# Mutating a minibinder against ribosomal protein uL10

A phenylalanine sits among leucines and isoleucines in the helical C-terminal stretch of this target, the large ribosomal subunit protein uL10 from Chloroflexota. The binder was a three-helix miniprotein of 71 residues.

Target sequence: MPNKRNIKQLEELTGLFKESEYLVSTEYKDISANTMVALRKQLNSVGAKYRIVKNNIAHLAANDANISDFSNYIKGTCALLITDLDPAQASKQLYKVIKDEELNINVLGAVLNGEIIESNKVEQLSKLPSKNELISKAIGQIGAPLTGFVYSLSSQINSLVNVLNNIADSKK

Starting binder: DSLERMIIKIYLRQFFKEEIKRIEKLLEEFPENEEAIKMYEKLETLLDASDKANDDEGWEELMEAIKKFLN

Modelled complex:
Amino acid sequence: MPNKRNIKQLEELTGLFKESEYLVSTEYKDISANTMVALRKQLNSVGAKYRIVKNNIAHLAANDANISDFSNYIKGTCALLITDLDPAQASKQLYKVIKDEELNINVLGAVLNGEIIESNKVEQLSKLPSKNELISKAIGQIGAPLTGFVYSLSSQINSLVNVLNNIADSKK
Amino acid sequence: DSLERMIIKIYLRQFFKEEIKRIEKLLEEFPENEEAIKMYEKLETLLDASDKANDDEGWEELMEAIKKFLN
């Protein structure tokens, strides 16, 4: 018989599964409360949350969010890394903290933009170049002047926004 | 590779959505400003192309759309 607390946890987690860009399932062992607080702080600094979940609730949430295959990676003492911002940076920070603090955390798998990815792909994400380097690499492949694209895109948008914002401010 | 492309699409989508939001705010105050309308339409085209870049052909179309934005 479901109780109010479990129903609320399911609704909350289902919403997170439906709306988040990146979900990483991990299994952790022998981590103190103080160490968990420090880990969460380090992940929060890059826009990621680290949340311990009840496996039966997470399996139901994965099914409700149409990512039921993600349940294959939700086992043991499960905690989820969750972010809407920068999946590569979040992955990099997770592996960095695991290494630096010698944490007993196993990365099992993830959901990235609705697709299930295995733990080896999560590790590959942690090794990707920076956001600016990746965008520059993609644009360089189409033969455009590399130095011009990122600057030109930002400059055109900033110029228009700045001009119109000055008009709006002067109306006062 | 396909992982890099997926991450690049996420970054581009986030950037386009943020800039569309800024332009929409300006259009609330200046709904007939032609430059803001043109910018909005260009950004919506880029956002749509980024959403559809799910194979090699779609990726090439996204890169072409980005290249045309600079003209």
């Amino acid at each position: 018989m479901p109780n109010k607390r479990n129903i609320k946890q399911l609704e909350e987690l289902t919403g997170l599964f439906k709306e988040s860009e990146y979900l990483v399932s991990t299994e952790y062992k022998d981590i103190s409360a103080n160490t968990m607080v420090a880990l969460r702080k380090q992940l929060n600094s890059v826009g990621a949350k680290y949340r311990i979940v009840k496996n039966n609730i997470a399996h139901l949430a994965a099914n409700d969010a149409n990512i039921s295959d993600f349940s294959n990676y939700i086992k043991g003492t499960c905690a989820l890394l969750i972010t809407d911002l920068d999946p590569a940076q979040a992955s990099k920070q997770l592996y960095k903290v695991i290494k630096d603090e010698e944490l007993n955390i196993n990365v099992l798998g993830a959901v990235l933009n609705g697709e299930i990815i295995e733990s080896n792909k999560v590790e590959q994400l942690s090794k990707l170049p920076s956001k600016n380097e990746l965008i520059s690499k993609a644009i360089g492949q189409i033969g455009a002047p590399l130095t011009g694209f990122v600057y030109s895109l930002s400059s055109q948008i900033n110029s228009l926004v700045n001009v119109l914002n000055n008009i709006a401010d002067s109306k006062k | 590779d396909s992982l890099e492309r997926m991450i690049i699409k996420i970054y581009l989508r986030q950037f386009f959505k943020e800039e569309i939001k800024r332009i929409e705010k300006l259009l609330e105050e200046f709904p007939e400003n032609e430059e803001a309308i043109k910018m909005y339409e260009k950004l919506e085209t880029l956002l749509d192309a980024s959403d559809k870049a799910n194979d090699d052909e779609g990726w090439e179309e996204l890169m072409e759309a980005i290249k045309k934005f600079l003209n």

Every structure and binding effect here was computed from models, and none was measured. A script chose the mutations, all in the binder. Each mutant was compared with the parent sequence, meaning the best design up to that point.

In the starting model, the binder's first helix ran from the target's Leu112 and Leu125, past Asp86, to Leu153 and Ile157. Its third helix met that phenylalanine, the target's Phe149.

## 1. I7F and I66W

Swapped into the parent sequence, I7F and I66W impaired predicted binding. The binder's Ile7 had nestled against the target's Pro87, Leu125 and Leu128, while its Ile66 lay against Phe149. The mutant could not be placed reliably on the target. Aromatic rings may have been too bulky for these spots, but neither mutation was tested alone.

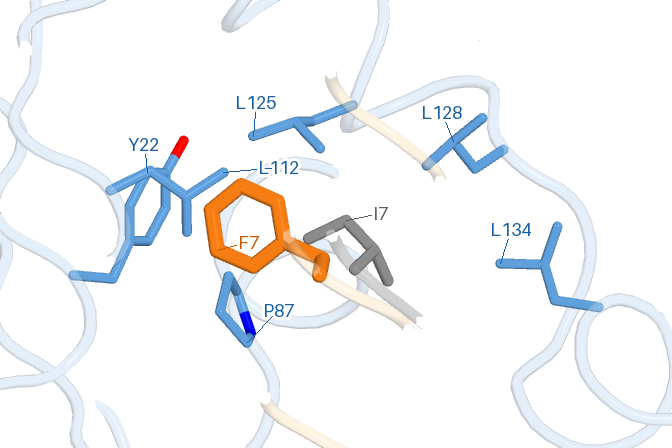
I7F laid onto the parent's pose near the target's Pro87, Leu125 and Leu128, with the old side chain gray, the new one orange and target residues blue. Here and below, any dashes link polar atoms that lie close in one sampled model; only those that persist from model to model count as bonds in the text.

## 2. E19K

With E19K, the complex was predicted to be more stable. Glu19, on the binder's first helix, had touched only the target's Ile157. Lysine kept that contact, reached Leu153 and hydrogen-bonded to Ser154. Its long hydrocarbon stem and polar tip probably suited this mixed surface. The binder's Leu12 and Phe15 also gained contact with the target's Phe149. E19K was carried forward.

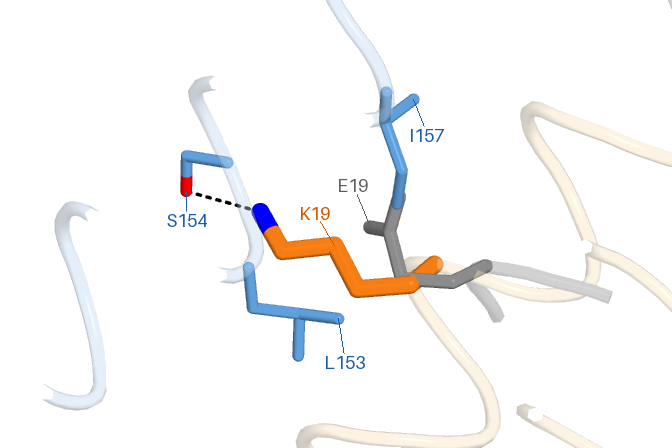
E19K with the target's Leu153, Ser154 and Ile157.

## 3. D1S

Against the parent sequence, D1S came out about equivalent in predicted binding. Neither aspartate nor serine made lasting contact with the target from the binder's N-terminus, which probably explains why removing the charge mattered so little. Asp1 stayed.

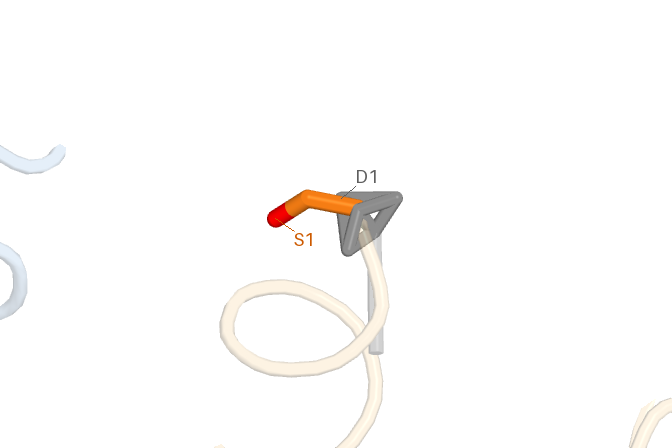
D1S, with no target residue close enough to be drawn.

## 4. L3I

What L3I did, basically, was reduce predicted binding. Leu3, near the start of the binder's first helix, had rested on the target's Gln124 and Leu125. Isoleucine kept Leu125 but traded Gln124 for Leu112. Farther along, the binder's Leu12 and Phe15 lost the target's Phe149, and its Ile23 lost Ile157. Branching closer to the backbone may have shifted how the whole helix sat, so Leu3 was retained.

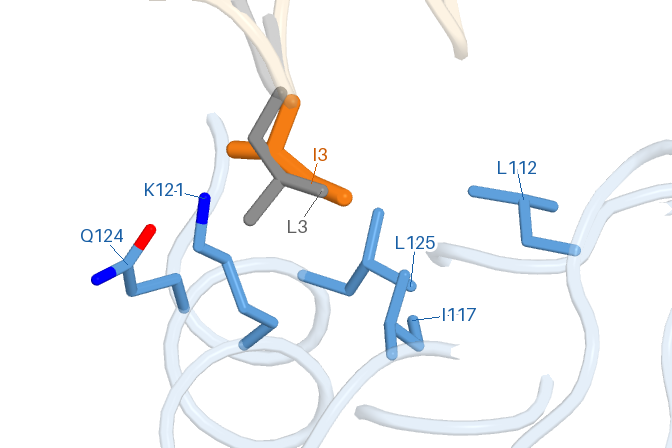
L3I with the target's Leu112, Lys121, Gln124 and Leu125.

## 5. F15V

F15V left the design a weaker binder in the predictions. From the middle of the first helix, the binder's Phe15 had spanned the target's Phe149 and Leu153, whereas valine only grazed Leu153. Valine is hydrophobic too, but it was apparently too short to cover this patch. The parent sequence stood.

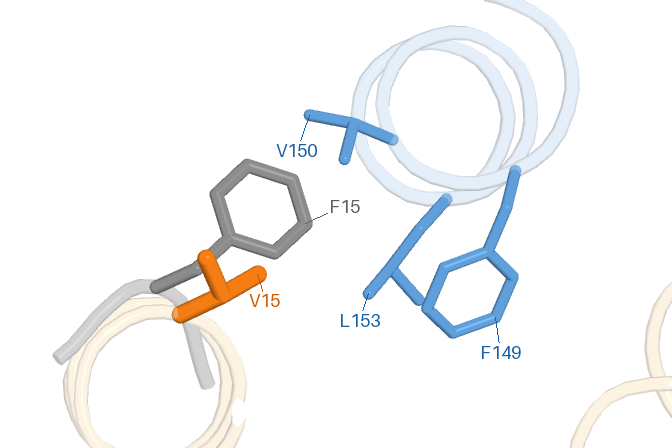
F15V with the target's Phe149, Val150 and Leu153.

## 6. K67R and L70F

The computed result for K67R with L70F was weaker binding. On the binder's third helix, Lys67 had leaned on the target's Ile142 and Leu70 on its Phe149. The mutant gave no trustworthy arrangement of the complex, so there were no new contacts to interpret. Both replacements were larger, and either could have been responsible. Neither was kept.

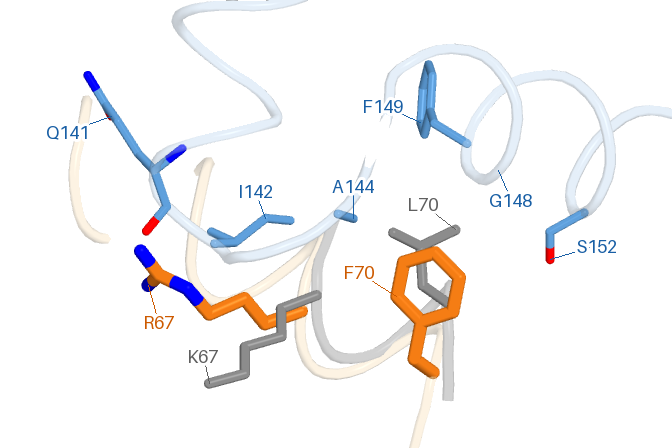
K67R and L70F laid onto the parent's pose near the target's Ile142, Ala144, Gly148 and Phe149.

## 7. L12F

Introduced into the parent sequence, L12F boosted predicted binding. Leu12, on the binder's first helix, had reached only the target's Phe149. Phenylalanine held on to it and added Ile135, Ala138 and Ile139. The broad ring seems to have filled hydrophobic space that leucine left open, outweighing a lost contact between the binder's Ile66 and the target's Ile139. L12F joined E19K in the parent sequence.

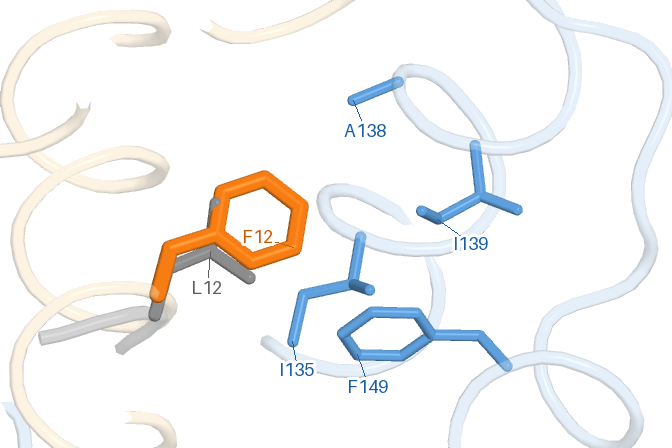
L12F with the target's Ile135, Ala138, Ile139 and Phe149.

## 8. E35Y

Once the binder acquired E35Y, the modelled complex was about as stable as before. Glu35, on the binder's second helix, had merely brushed the target's Leu160, and tyrosine did the same. An aromatic ring apparently offered little when so little of it met the target. Glu35 remained.

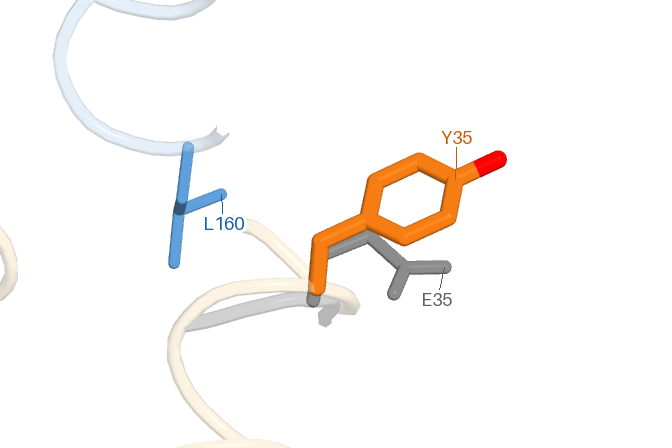
E35Y with the target's Leu160.

## 9. I23Y and L70M

Compared with the parent sequence, the I23Y and L70M mutant was predicted to bind more strongly. On the binder's first helix, Tyr23 preserved isoleucine's contact with the target's Ile157 and added a hydrogen bond to that residue's backbone. On the third helix, Met70 stayed against the target's Phe149 and extended to Ala144 and Gly148, small residues that plausibly left room for a flexible chain.

Some contacts went, including those from the binder's Lys19 and Met39 to the target's Ile157. The credit could not be divided between the mutations, and both were carried forward.

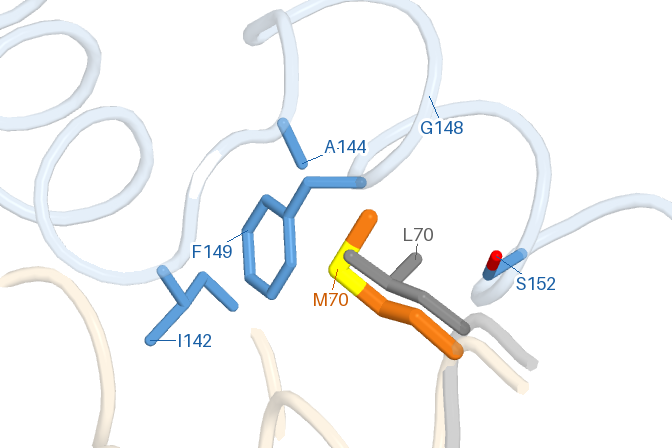
L70M with the target's Ala144, Gly148 and Phe149.

## 10. R22Q and L43K

The net effect of R22Q and L43K was to reduce predicted binding. Arg22, on the binder's first helix, had lain along the target's Ile157 and hydrogen-bonded to Asn158. The shorter glutamine kept only Ile157. On the second helix, Lys43 made fuller contact with the target's Leu153 than leucine had, and hydrogen-bonded to Gln156.

The missing bond to Asn158 or a new charge beside a hydrophobic surface could have outweighed those gains, but this mutant could not separate the two. Both mutations were dropped.

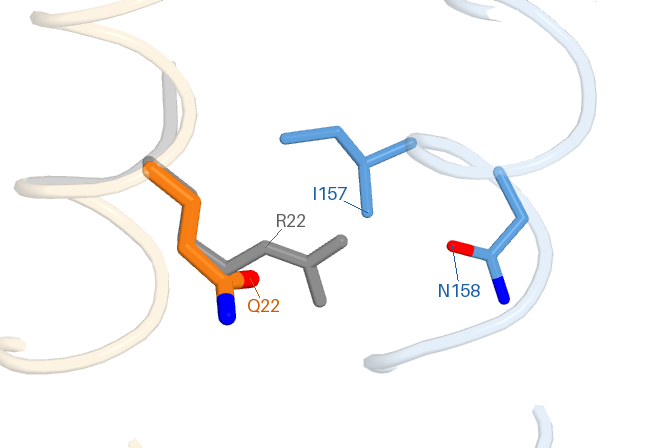
R22Q with the target's Ile157 and Asn158.

## 11. F16M

F16M made the design a far weaker binder, according to the model. Phe16, on the binder's first helix, had bridged the target's Phe149 and Leu153, and methionine reached only Phe149. The binder's Ile8 and Tyr11 also lost the target's Ala138 and Ile135, respectively. New contacts from the other helices did not compensate, suggesting that the rigid ring helped seat the first helix. Phe16 stayed.

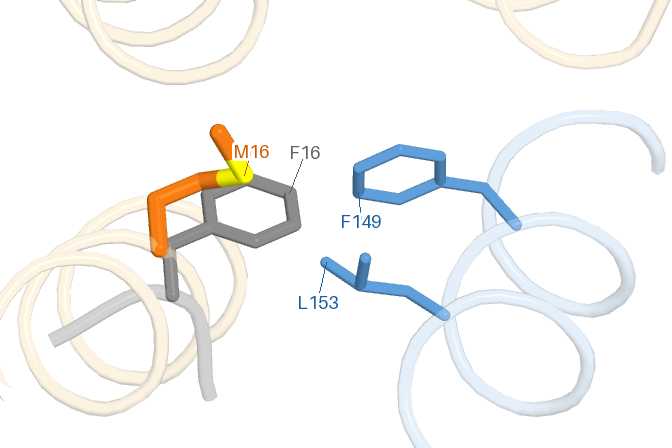
F16M with the target's Phe149 and Leu153.

## 12. Y11A

For Y11A, the calculation gave much weaker binding. Tyr11, on the binder's first helix, had hydrogen-bonded to the target's Asp86 while lying against Asp86, Lys131 and Ile135. Alanine still touched Lys131 and Ile135 but lost Asp86 entirely. Tyrosine probably suited this spot because it offers a hydroxyl for the carboxylate and a ring for the nonpolar surface beside it. It was retained.

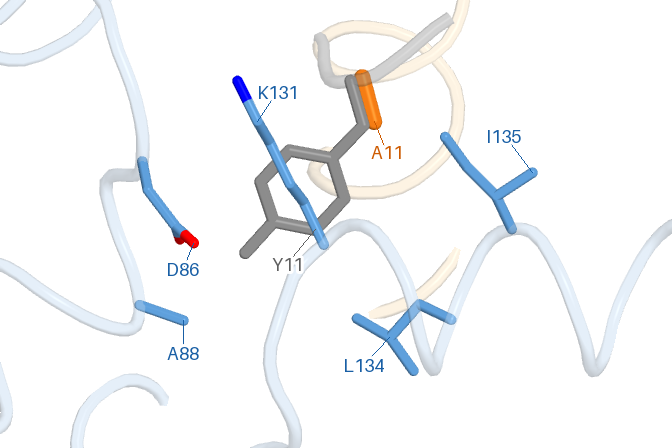
Y11A with the target's Asp86, Lys131 and Ile135.

## 13. F15E and M63I

Put into the parent sequence together, F15E and M63I severely impaired predicted binding. By this stage the binder's Phe15 covered the target's Lys131, Ile135, Phe149 and Leu153. Glutamate exchanged all that for a salt bridge to Lys131. On the third helix, Ile63 settled against the target's Ile142, which methionine had only skimmed.

The hydrogen bonds from the binder's Lys19 and Tyr23 also disappeared. Given the F15V result, losing the ring was the likelier cause, though M63I was never tested alone. Neither mutation was kept.

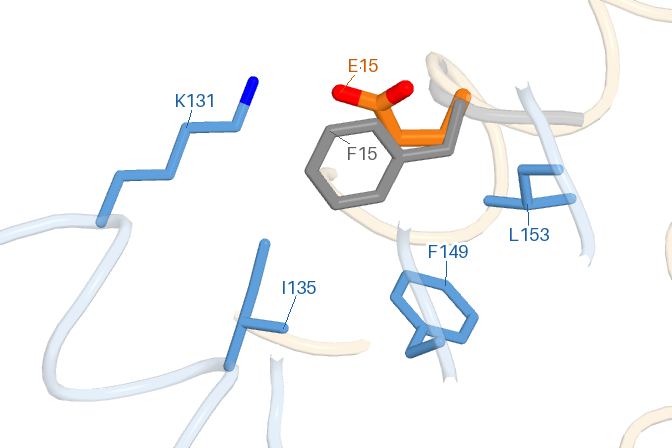
F15E with the target's Lys131, Ile135, Phe149 and Leu153.

## 14. K19Y

With K19Y in the binder, the complex was expected to be roughly as stable as before. Lysine had touched the target's Leu153 and hydrogen-bonded to Ser154. Tyrosine gave up the bond but lay across Leu153, Ser154 and Ile157. Nearby, the binder's Arg22 lost its bond to the target's Asn158, and its Tyr23 switched backbone partners. Broader packing seems to have balanced the losses, and Lys19 stayed.

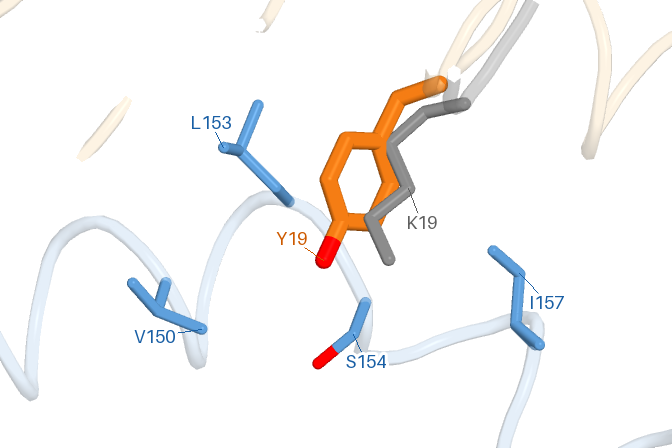
K19Y with the target's Leu153, Ser154 and Ile157.

## 15. F16I

Next to the parent sequence, F16I was far weaker in predicted binding. Like methionine, isoleucine kept the target's Phe149 but lost Leu153. The binder's Phe12 also came away from the target's Ile135 and Ala138. With both a flexible and a branched replacement falling short, this position appeared to need phenylalanine's size and flat shape. The parent sequence was unchanged.

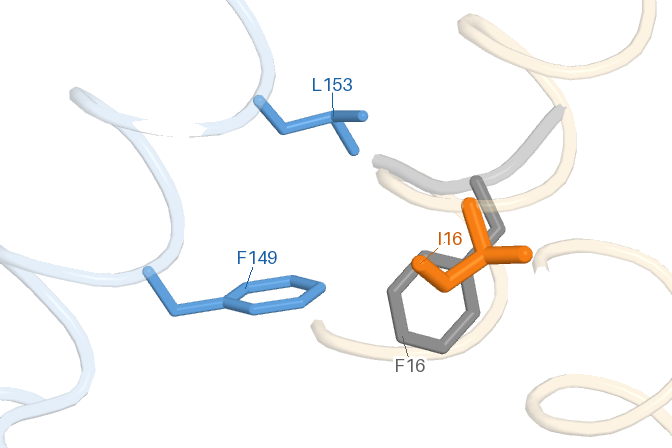
F16I with the target's Phe149 and Leu153.

## 16. Y11L and R22L

What Y11L and R22L did together was sharply reduce predicted binding. The binder's Tyr11 and Arg22 had hydrogen-bonded to the target's Asp86 and Asn158, respectively, which leucine side chains cannot do. No dependable model of the complex emerged. The result was consistent with Y11A, but each mutation's share was unknown, and both were discarded.

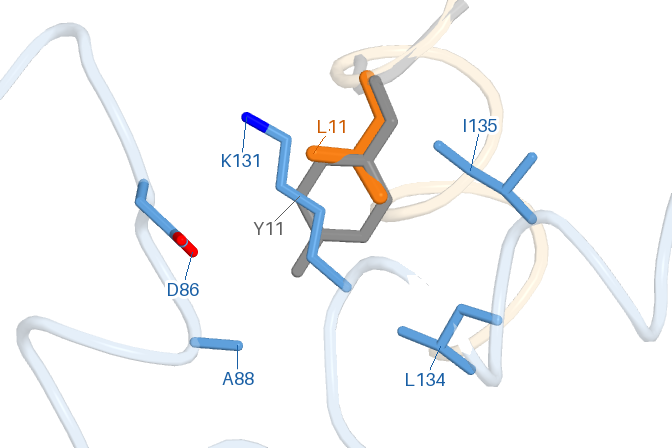
Y11L laid onto the parent's pose near the target's Asp86, Lys131 and Ile135.

## What the predictions favored

The best design overall came from mutant 9 and carried L12F, E19K, I23Y and L70M. Its interface was modelled with confidence, and its predicted binding was far better than that of the starting design.

Final binder: DSLERMIIKIYFRQFFKEKIKRYEKLLEEFPENEEAIKMYEKLETLLDASDKANDDEGWEELMEAIKKFMN

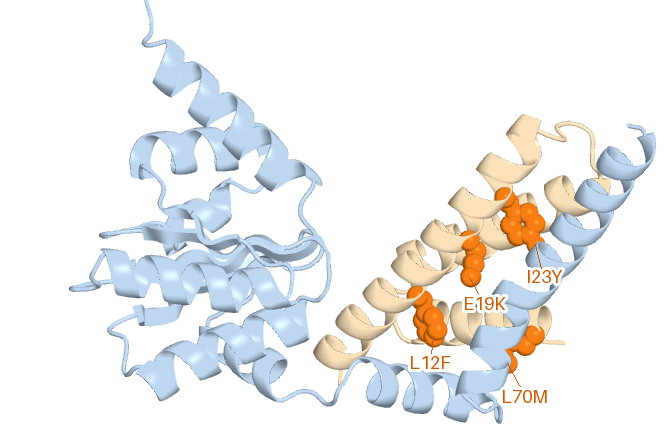
The final complex, with the target pale blue, the binder pale orange and the side chains that differ from the start as orange spheres.

Above all, the predictions favored aromatic side chains in the middle of the binder's first helix. Phe12, Phe15 and Phe16 gathered around the target's Phe149 and between them covered Ile135, Ala138, Ile139 and Leu153. Next to them, the binder's Tyr11 supplied a hydrogen bond to the target's Asp86.

Toward the binder's N-terminus, leucine was preferred to isoleucine at position 3. Farther along the helix, position 19 did well with lysine or tyrosine, each able to reach the target's Leu153 and Ser154. The binder's Tyr23 and Met70 were favored as a pair, while the case for Ile7, Arg22, Ile66 and Lys67 rested only on double mutants. Positions 1 and 35 were indifferent to the substitutions tried.

The clearest thing to avoid was replacing the rings at binder positions 11, 15 or 16 with smaller or non-aromatic side chains, even hydrophobic ones. Extra bulk was no general remedy either, since it improved predicted binding at position 12, where it met more of the target's nonpolar surface, but did nothing evident at position 35.